# Substitutions in a helical minibinder against lumazine synthase, one trial at a time

The target is 6,7-dimethyl-8-ribityllumazine synthase from *Thermus thermophilus*.

Target sequence: MKPKTLSPILTAKGVRLAIAVGRFNERVTKLLLEGALEAYARLGGDPAEVLVAWVPGSFELPLVAKRLAQRPDVDAVVALGAVIRGETPHFEYVAGQAASGLMQAMLQTEKPIVFGVLTTNTPEEAQERAGGKAGNKGAEAVFTAIEMVRLLEAISR

Starting binder sequence: SETFQQQLLRLIEKARRYYERIAEENDGEVREEAREMIARLDEFAERTREAGDDPSALLEIIEEVYDLWEEFFRWLFRWLQENQ

Every structure and every binding outcome below was computed by a model; none was measured in a lab.

## 1. Q7R, F77L and L80I

It was the triple substitution Q7R, F77L and L80I whose consequences for binding came first: predicted binding worsened, so the starting design remained the best design so far. In that design, Q7 on the binder's helix 1 hydrogen-bonded to the target's Q97, while F77 and L80 on helix 3 sat against the target's E147 and L151. The model could not place any of the three new side chains reliably, so the contacts don't say which one did the harm.

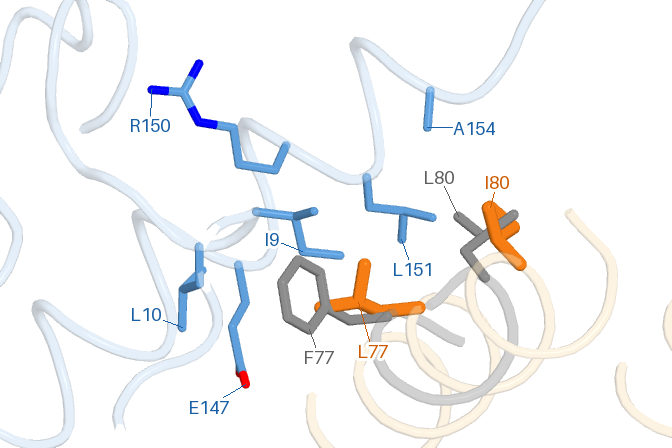
Close-up of F77L and L80I, with the old side chains in gray, the new ones in orange and the target's I9, L10, E147, R150, L151 and A154 in blue. Each close-up shows one of several predicted models, with close polar atoms joined by dashes; the text goes by what most predictions agree on, which may be fewer bonds.

## 2. Y66W

The predicted affinity of the Y66W variant, set against the starting design, came out far ahead, and W66 was carried forward. Y66, on helix 3, nestled among the target's A99, L102, M103, M106 and F115 and hydrogen-bonded to the backbone of I113. W66 kept all five of those neighbors and hydrogen-bonded to the backbone of A99 instead. As the only substitution, it earns the credit; the likely reason is tryptophan's larger aromatic surface in a mostly hydrophobic spot.

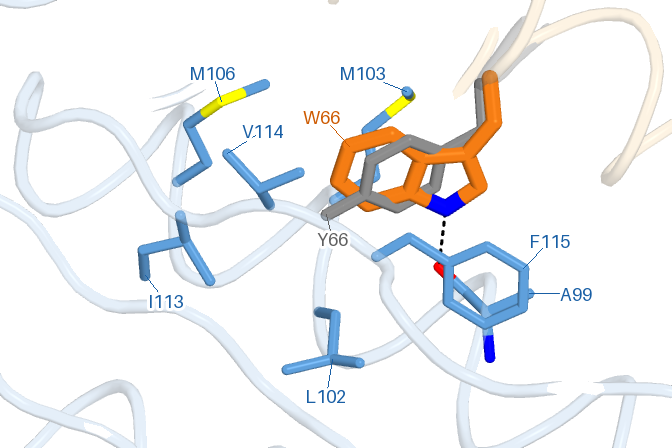
Close-up of Y66W with the target's A99, L102, M103, M106, I113, V114 and F115.

## 3. E70D and F73W

Carrying E70D and F73W, the binder formed a predicted interaction with the target that about matched that of the best design so far, which stayed in place. Both positions are on helix 3. E70 had only marginal contact with the target's V114, F115 and T144, and the shorter D70 kept just a trace of T144. F73 lay against M148 and L151; W73 held both and added L152. The extra reach brought no visible gain, perhaps because phenylalanine already covered the main hydrophobic neighbors.

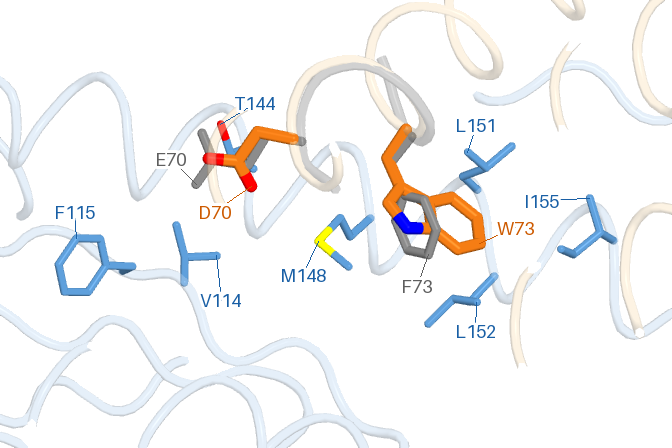
Close-up of F73W and E70D with the target's V114, F115, T144, M148, L151, L152 and I155.

## 4. R10K and F77Y

Following R10K and F77Y, this binder was predicted to bind the target about as tightly as the best design so far, and neither substitution was kept. R10, on helix 1, had only grazed the target's Q104, and K10 made no steady contact at all. On helix 3, F77 had touched the target's P8, L10, E147 and L151, whereas Y77 kept only L10. Contacts were lost without a predicted penalty, and the model gives no clear reason why.

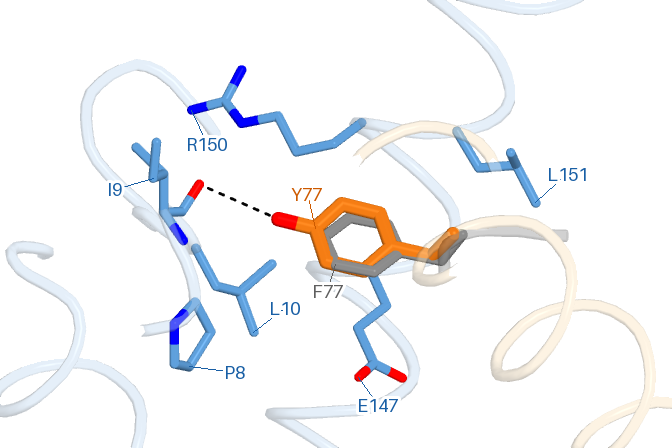
Close-up of F77Y with the target's P8, I9, L10, E147, R150 and L151.

## 5. L11R and Y18W

It was L11R together with Y18W that was tested next: predicted binding worsened, and the best design so far stood. L11, on helix 1, rested on the target's S100, M103 and Q104. R11 gained hydrogen bonds to S100 and Q104 but no longer packed against S100. Y18, further along the helix, had little contact with L152, and W18 had none. A plausible inference is that a charged side chain beside M103 cost more than its hydrogen bonds returned, though Y18W may have contributed.

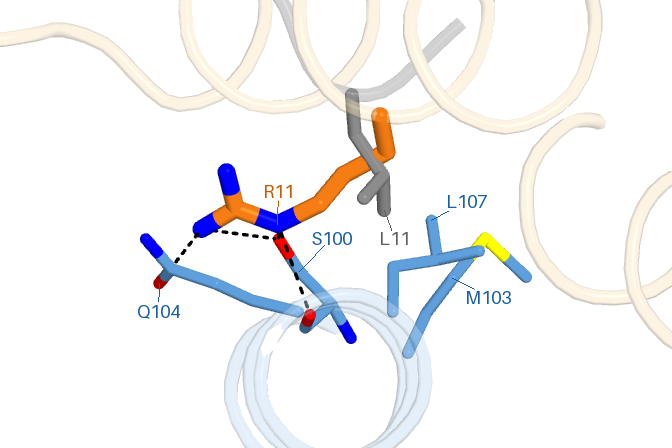
Close-up of L11R with the target's S100, M103, Q104 and L107.

## 6. Q7R and L11I

The predicted affinity of the Q7R and L11I variant, set against the best design so far, came out ahead, and both substitutions were carried forward. Q7 had a hydrogen bond to the target's Q97. R7 kept it, added another to S100 and also lay against S100. I11 touched the same S100, M103 and Q104 as L11 had. The longer, polar arginine may have helped by reaching a second polar partner, but the two substitutions were never separated.

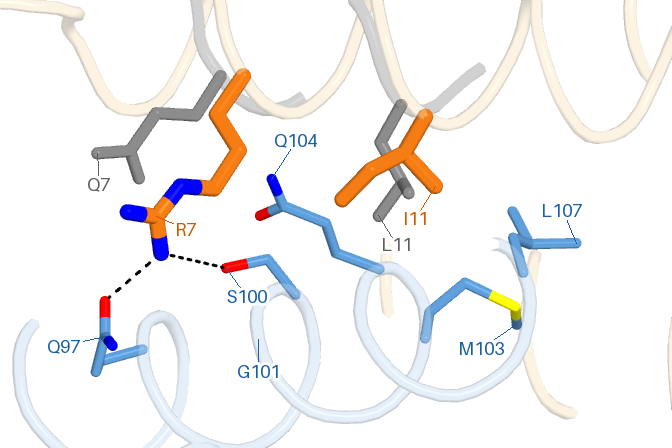
Close-up of L11I and Q7R with the target's Q97, S100, G101, M103, Q104 and L107.

## 7. K14Y and E70Y

Carrying K14Y and E70Y, the binder formed a predicted interaction with the target that was weaker than that of the best design so far, so both were dropped. On helix 1, Y14 rested on the target's L107 just as K14 had. On helix 3, E70 touched T144; Y70 added V114 and a hydrogen bond to the backbone of F115. Elsewhere, W66 lost A99, F77 lost L10 and L80 lost L151. Perhaps the bulky tyrosines disturbed neighbors that were already well placed.

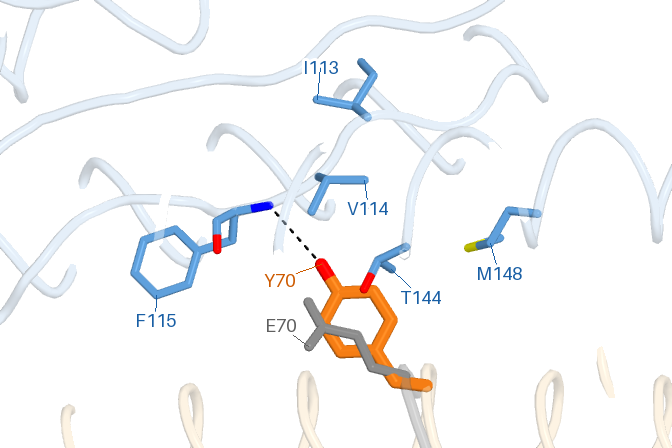
Close-up of E70Y with the target's I113, V114, F115, T144 and M148.

## 8. F4Q and W69L

Following F4Q and W69L, this binder was predicted to bind the target far less tightly, and the best design so far was unchanged. F4, on helix 1, sat on the target's G96, while Q4 found no steady contact. W69, on helix 3, covered M103, M106, L107 and M148; L69 reached only M103. Losing that much hydrophobic contact is a reasonable explanation, but the pair can't be divided into separate effects.

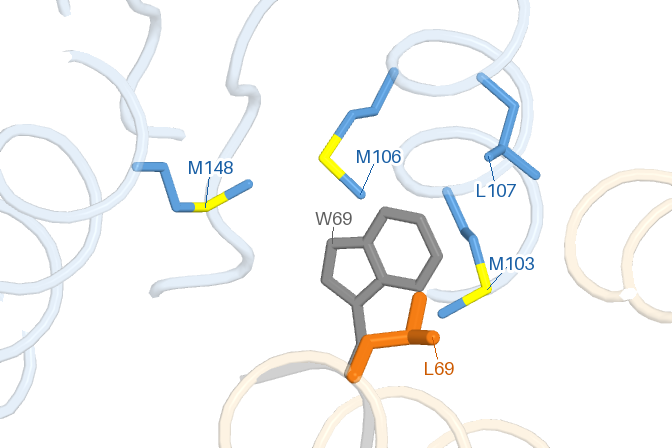
Close-up of W69L with the target's M103, M106, L107 and M148.

## 9. A15L and E63L

It was A15L and E63L that came next: predicted binding improved, and both leucines were carried forward. A15, on helix 1, hardly met the target's L107, whereas L15 packed against M103 and L107. On helix 3, E63 had a hydrogen bond to T119; L63 gave that up and settled against F115 and T119. Swapping a charge and a small side chain for hydrophobic ones probably suits these neighbors, though the shares are unknown.

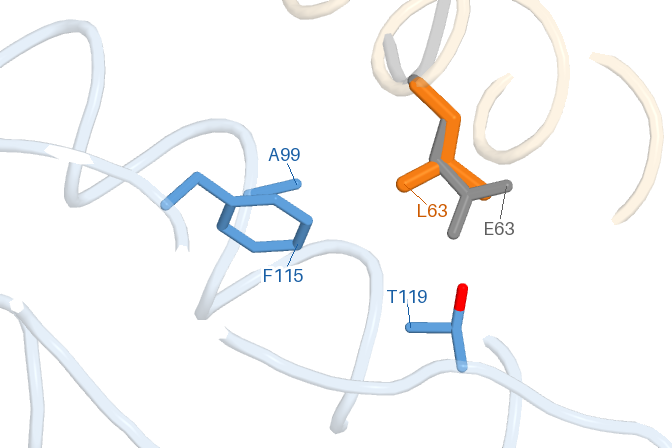
Close-up of E63L with the target's A99, F115 and T119.

## 10. S56N, L80A and Q81L

The predicted affinity of the S56N, L80A and Q81L variant, set against the best design so far, came out behind, and none of the three was kept. All sit on helix 3. N56 kept the hydrogen bond that S56 made to the target's E92 and also packed on it. L80 had covered L6 and P8, but A80 reached only P8. Residue 81 grazed P8 either way. The smaller side chain at 80 is one possible cause, not a proven one.

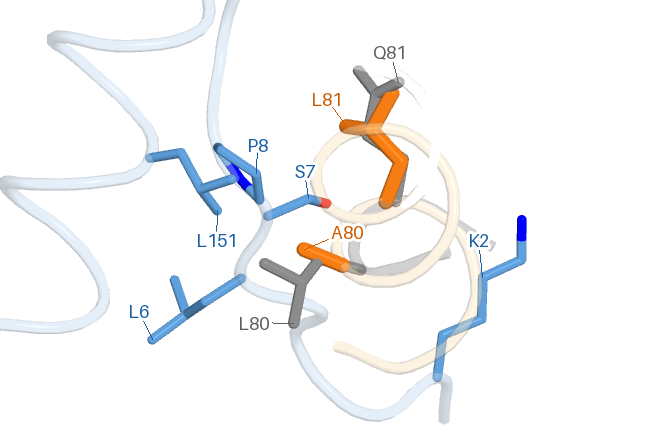
Close-up of L80A and Q81L with the target's K2, L6, S7, P8 and L151.

## 11. R40E

Carrying R40E, the binder formed a predicted interaction with the target that about matched that of the best design so far, which was retained. Residue 40 is on helix 2 and had no steady contact with the target as arginine or as glutamate. Even a full charge reversal made little difference, presumably because the position lies away from the interface.

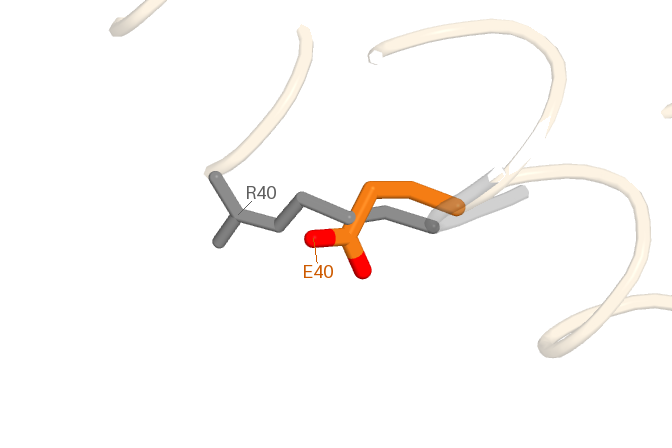
Close-up of R40E, with no target residue close enough to be drawn.

## 12. R7Q, L76A and W79Y

Following R7Q, L76A and W79Y, this binder was predicted to bind the target about as tightly as the best design so far, and it was not adopted. Q7 kept the hydrogen bonds to the target's Q97 and S100 but lost R7's packing on S100 and Q104. On helix 3, A76 still touched L151 as L76 had, and residue 79 had no steady contact before or after. Glutamine, also polar, may preserve the essentials at position 7.

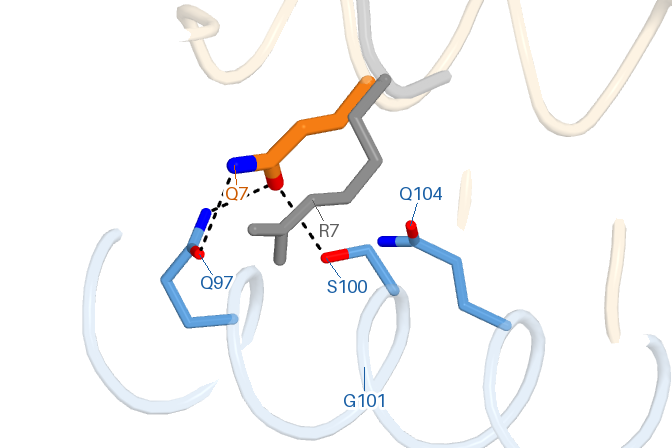
Close-up of R7Q with the target's Q97, S100, G101 and Q104.

## 13. I11L and Q84A

It was I11L with Q84A this time: predicted binding held about level, and the best design so far remained. L11 sat on the target's S100 and M103, as I11 had, and added Q104. Q84, in the loop at the binder's end, had rested on S7, while A84 only skimmed T5 and L6. Leucine and isoleucine are similar in size and greasiness, which probably explains why position 11 accepted either.

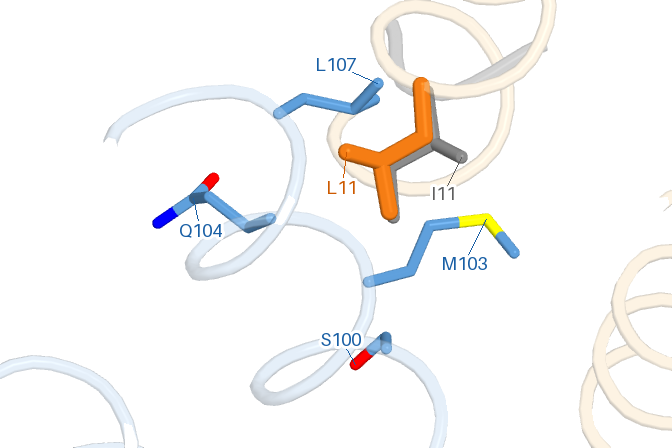
Close-up of I11L with the target's S100, M103, Q104 and L107.

## 14. R7N and L59N

The predicted affinity of the R7N and L59N variant, set against the best design so far, came out far behind, so both were rejected. N7 lost R7's hydrogen bonds to the target's Q97 and S100 and was left near Q104. On helix 3, L59 had packed on F91, E92 and A95; N59 kept A95 and hydrogen-bonded to the backbone of G96. Asparagine is shorter than arginine and more polar than leucine, so either change could have hurt.

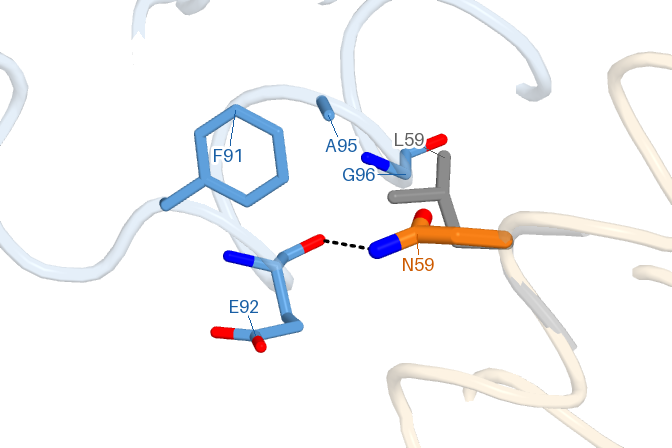
Close-up of L59N with the target's F91, E92, A95 and G96.

## 15. L59I and L63F

Carrying L59I and L63F, the binder formed a predicted interaction with the target that was far weaker than that of the best design so far, which stayed as it was. I59 touched the target's E92 and G96 but lost F91 and A95. F63 kept L63's contacts with F115 and T119 and added A99. Both new side chains are hydrophobic, so shape may matter here as well as greasiness, but which one did the damage is unresolved.

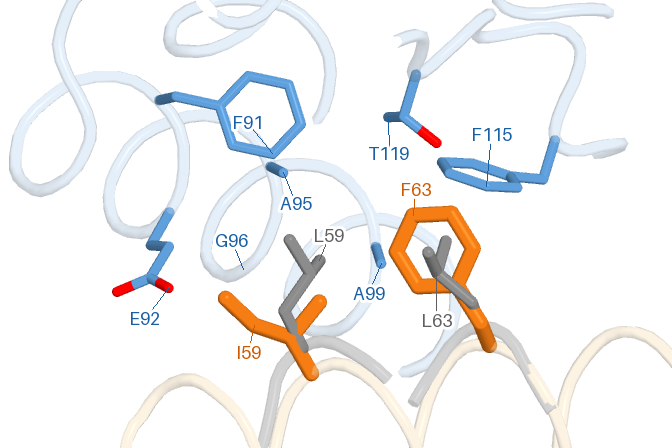
Close-up of L63F and L59I with the target's F91, E92, A95, G96, A99, F115 and T119.

## 16. S56A and W79F

Following S56A and W79F, this binder was predicted to bind the target about as tightly as the best design so far, and neither was carried forward. A56 lost the hydrogen bond to the target's E92 but still lay against it. Residue 79 again had no steady contact in either form. The S56 hydrogen bond therefore seems to contribute little on its own.

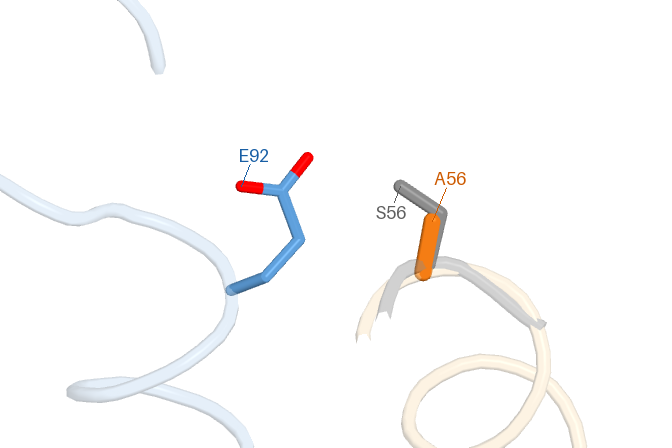
Close-up of S56A with the target's E92.

## 17. K14A, Y18I and E70N

It was K14A, Y18I and E70N that closed the series: predicted binding improved, and all three were kept. A14 only brushed the target's L107, where K14 had packed on it. Residue 18 had slight contact in both forms, shifting from L152 to L107. N70 was left with a faint touch on T144, and W69 lost M148. The contacts thinned out overall, so they don't explain the gain.

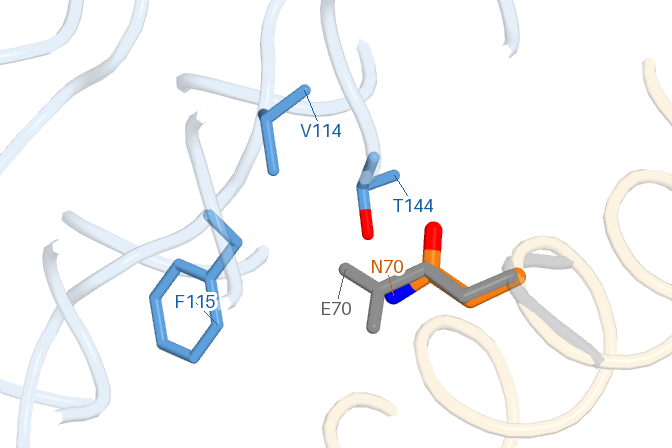
Close-up of E70N with the target's V114, F115 and T144.

The design from this last trial was the best overall, with predicted binding far stronger than the starting design's. It carries Q7R, L11I, K14A, A15L, Y18I, E63L, Y66W and E70N.

Final binder sequence: SETFQQRLLRIIEALRRIYERIAEENDGEVREEAREMIARLDEFAERTREAGDDPSALLEIILEVWDLWNEFFRWLFRWLQENQ

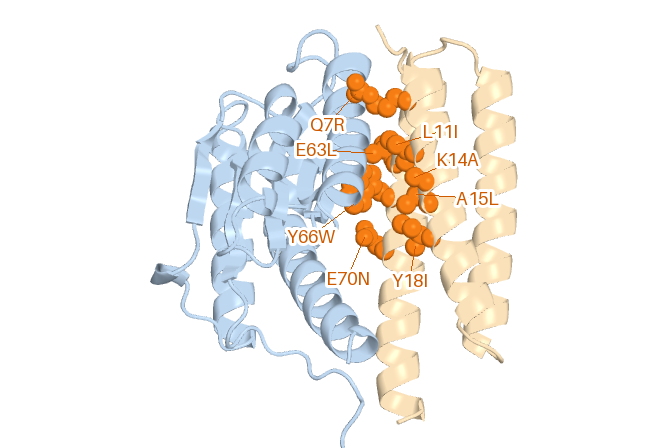
The whole final complex, with the target in pale blue, the binder in pale orange and the side chains that differ from the start as orange spheres.

## What this target wants from a binder

The predictions favor a hydrophobic stripe along helix 3, backed by helix 1. Position 66 is the clearest lesson: tryptophan, tested alone, was far better than tyrosine among the target's A99, M103 and F115. A large aromatic at 69 and leucine at 59 also look worth keeping, since designs that replaced them fell far behind, always alongside a second substitution. Leucines at 15 and 63 arrived together in an improved design.

On helix 1, position 7 favors a polar side chain long enough to reach the target's Q97 and S100; arginine and glutamine both served, while asparagine appeared in a much weaker design. Position 11 takes leucine or isoleucine, and arginine there came with a loss.

Position 73 tolerated phenylalanine or tryptophan, and 56 serine or alanine. Positions 40 and 79 have no steady contact and seem free to vary. At 14 and 70, tyrosines came with a loss, and the smaller alanine and asparagine with a gain. What to avoid, then, is polar or undersized replacements in the hydrophobic stripe, and added bulk where the fit already works.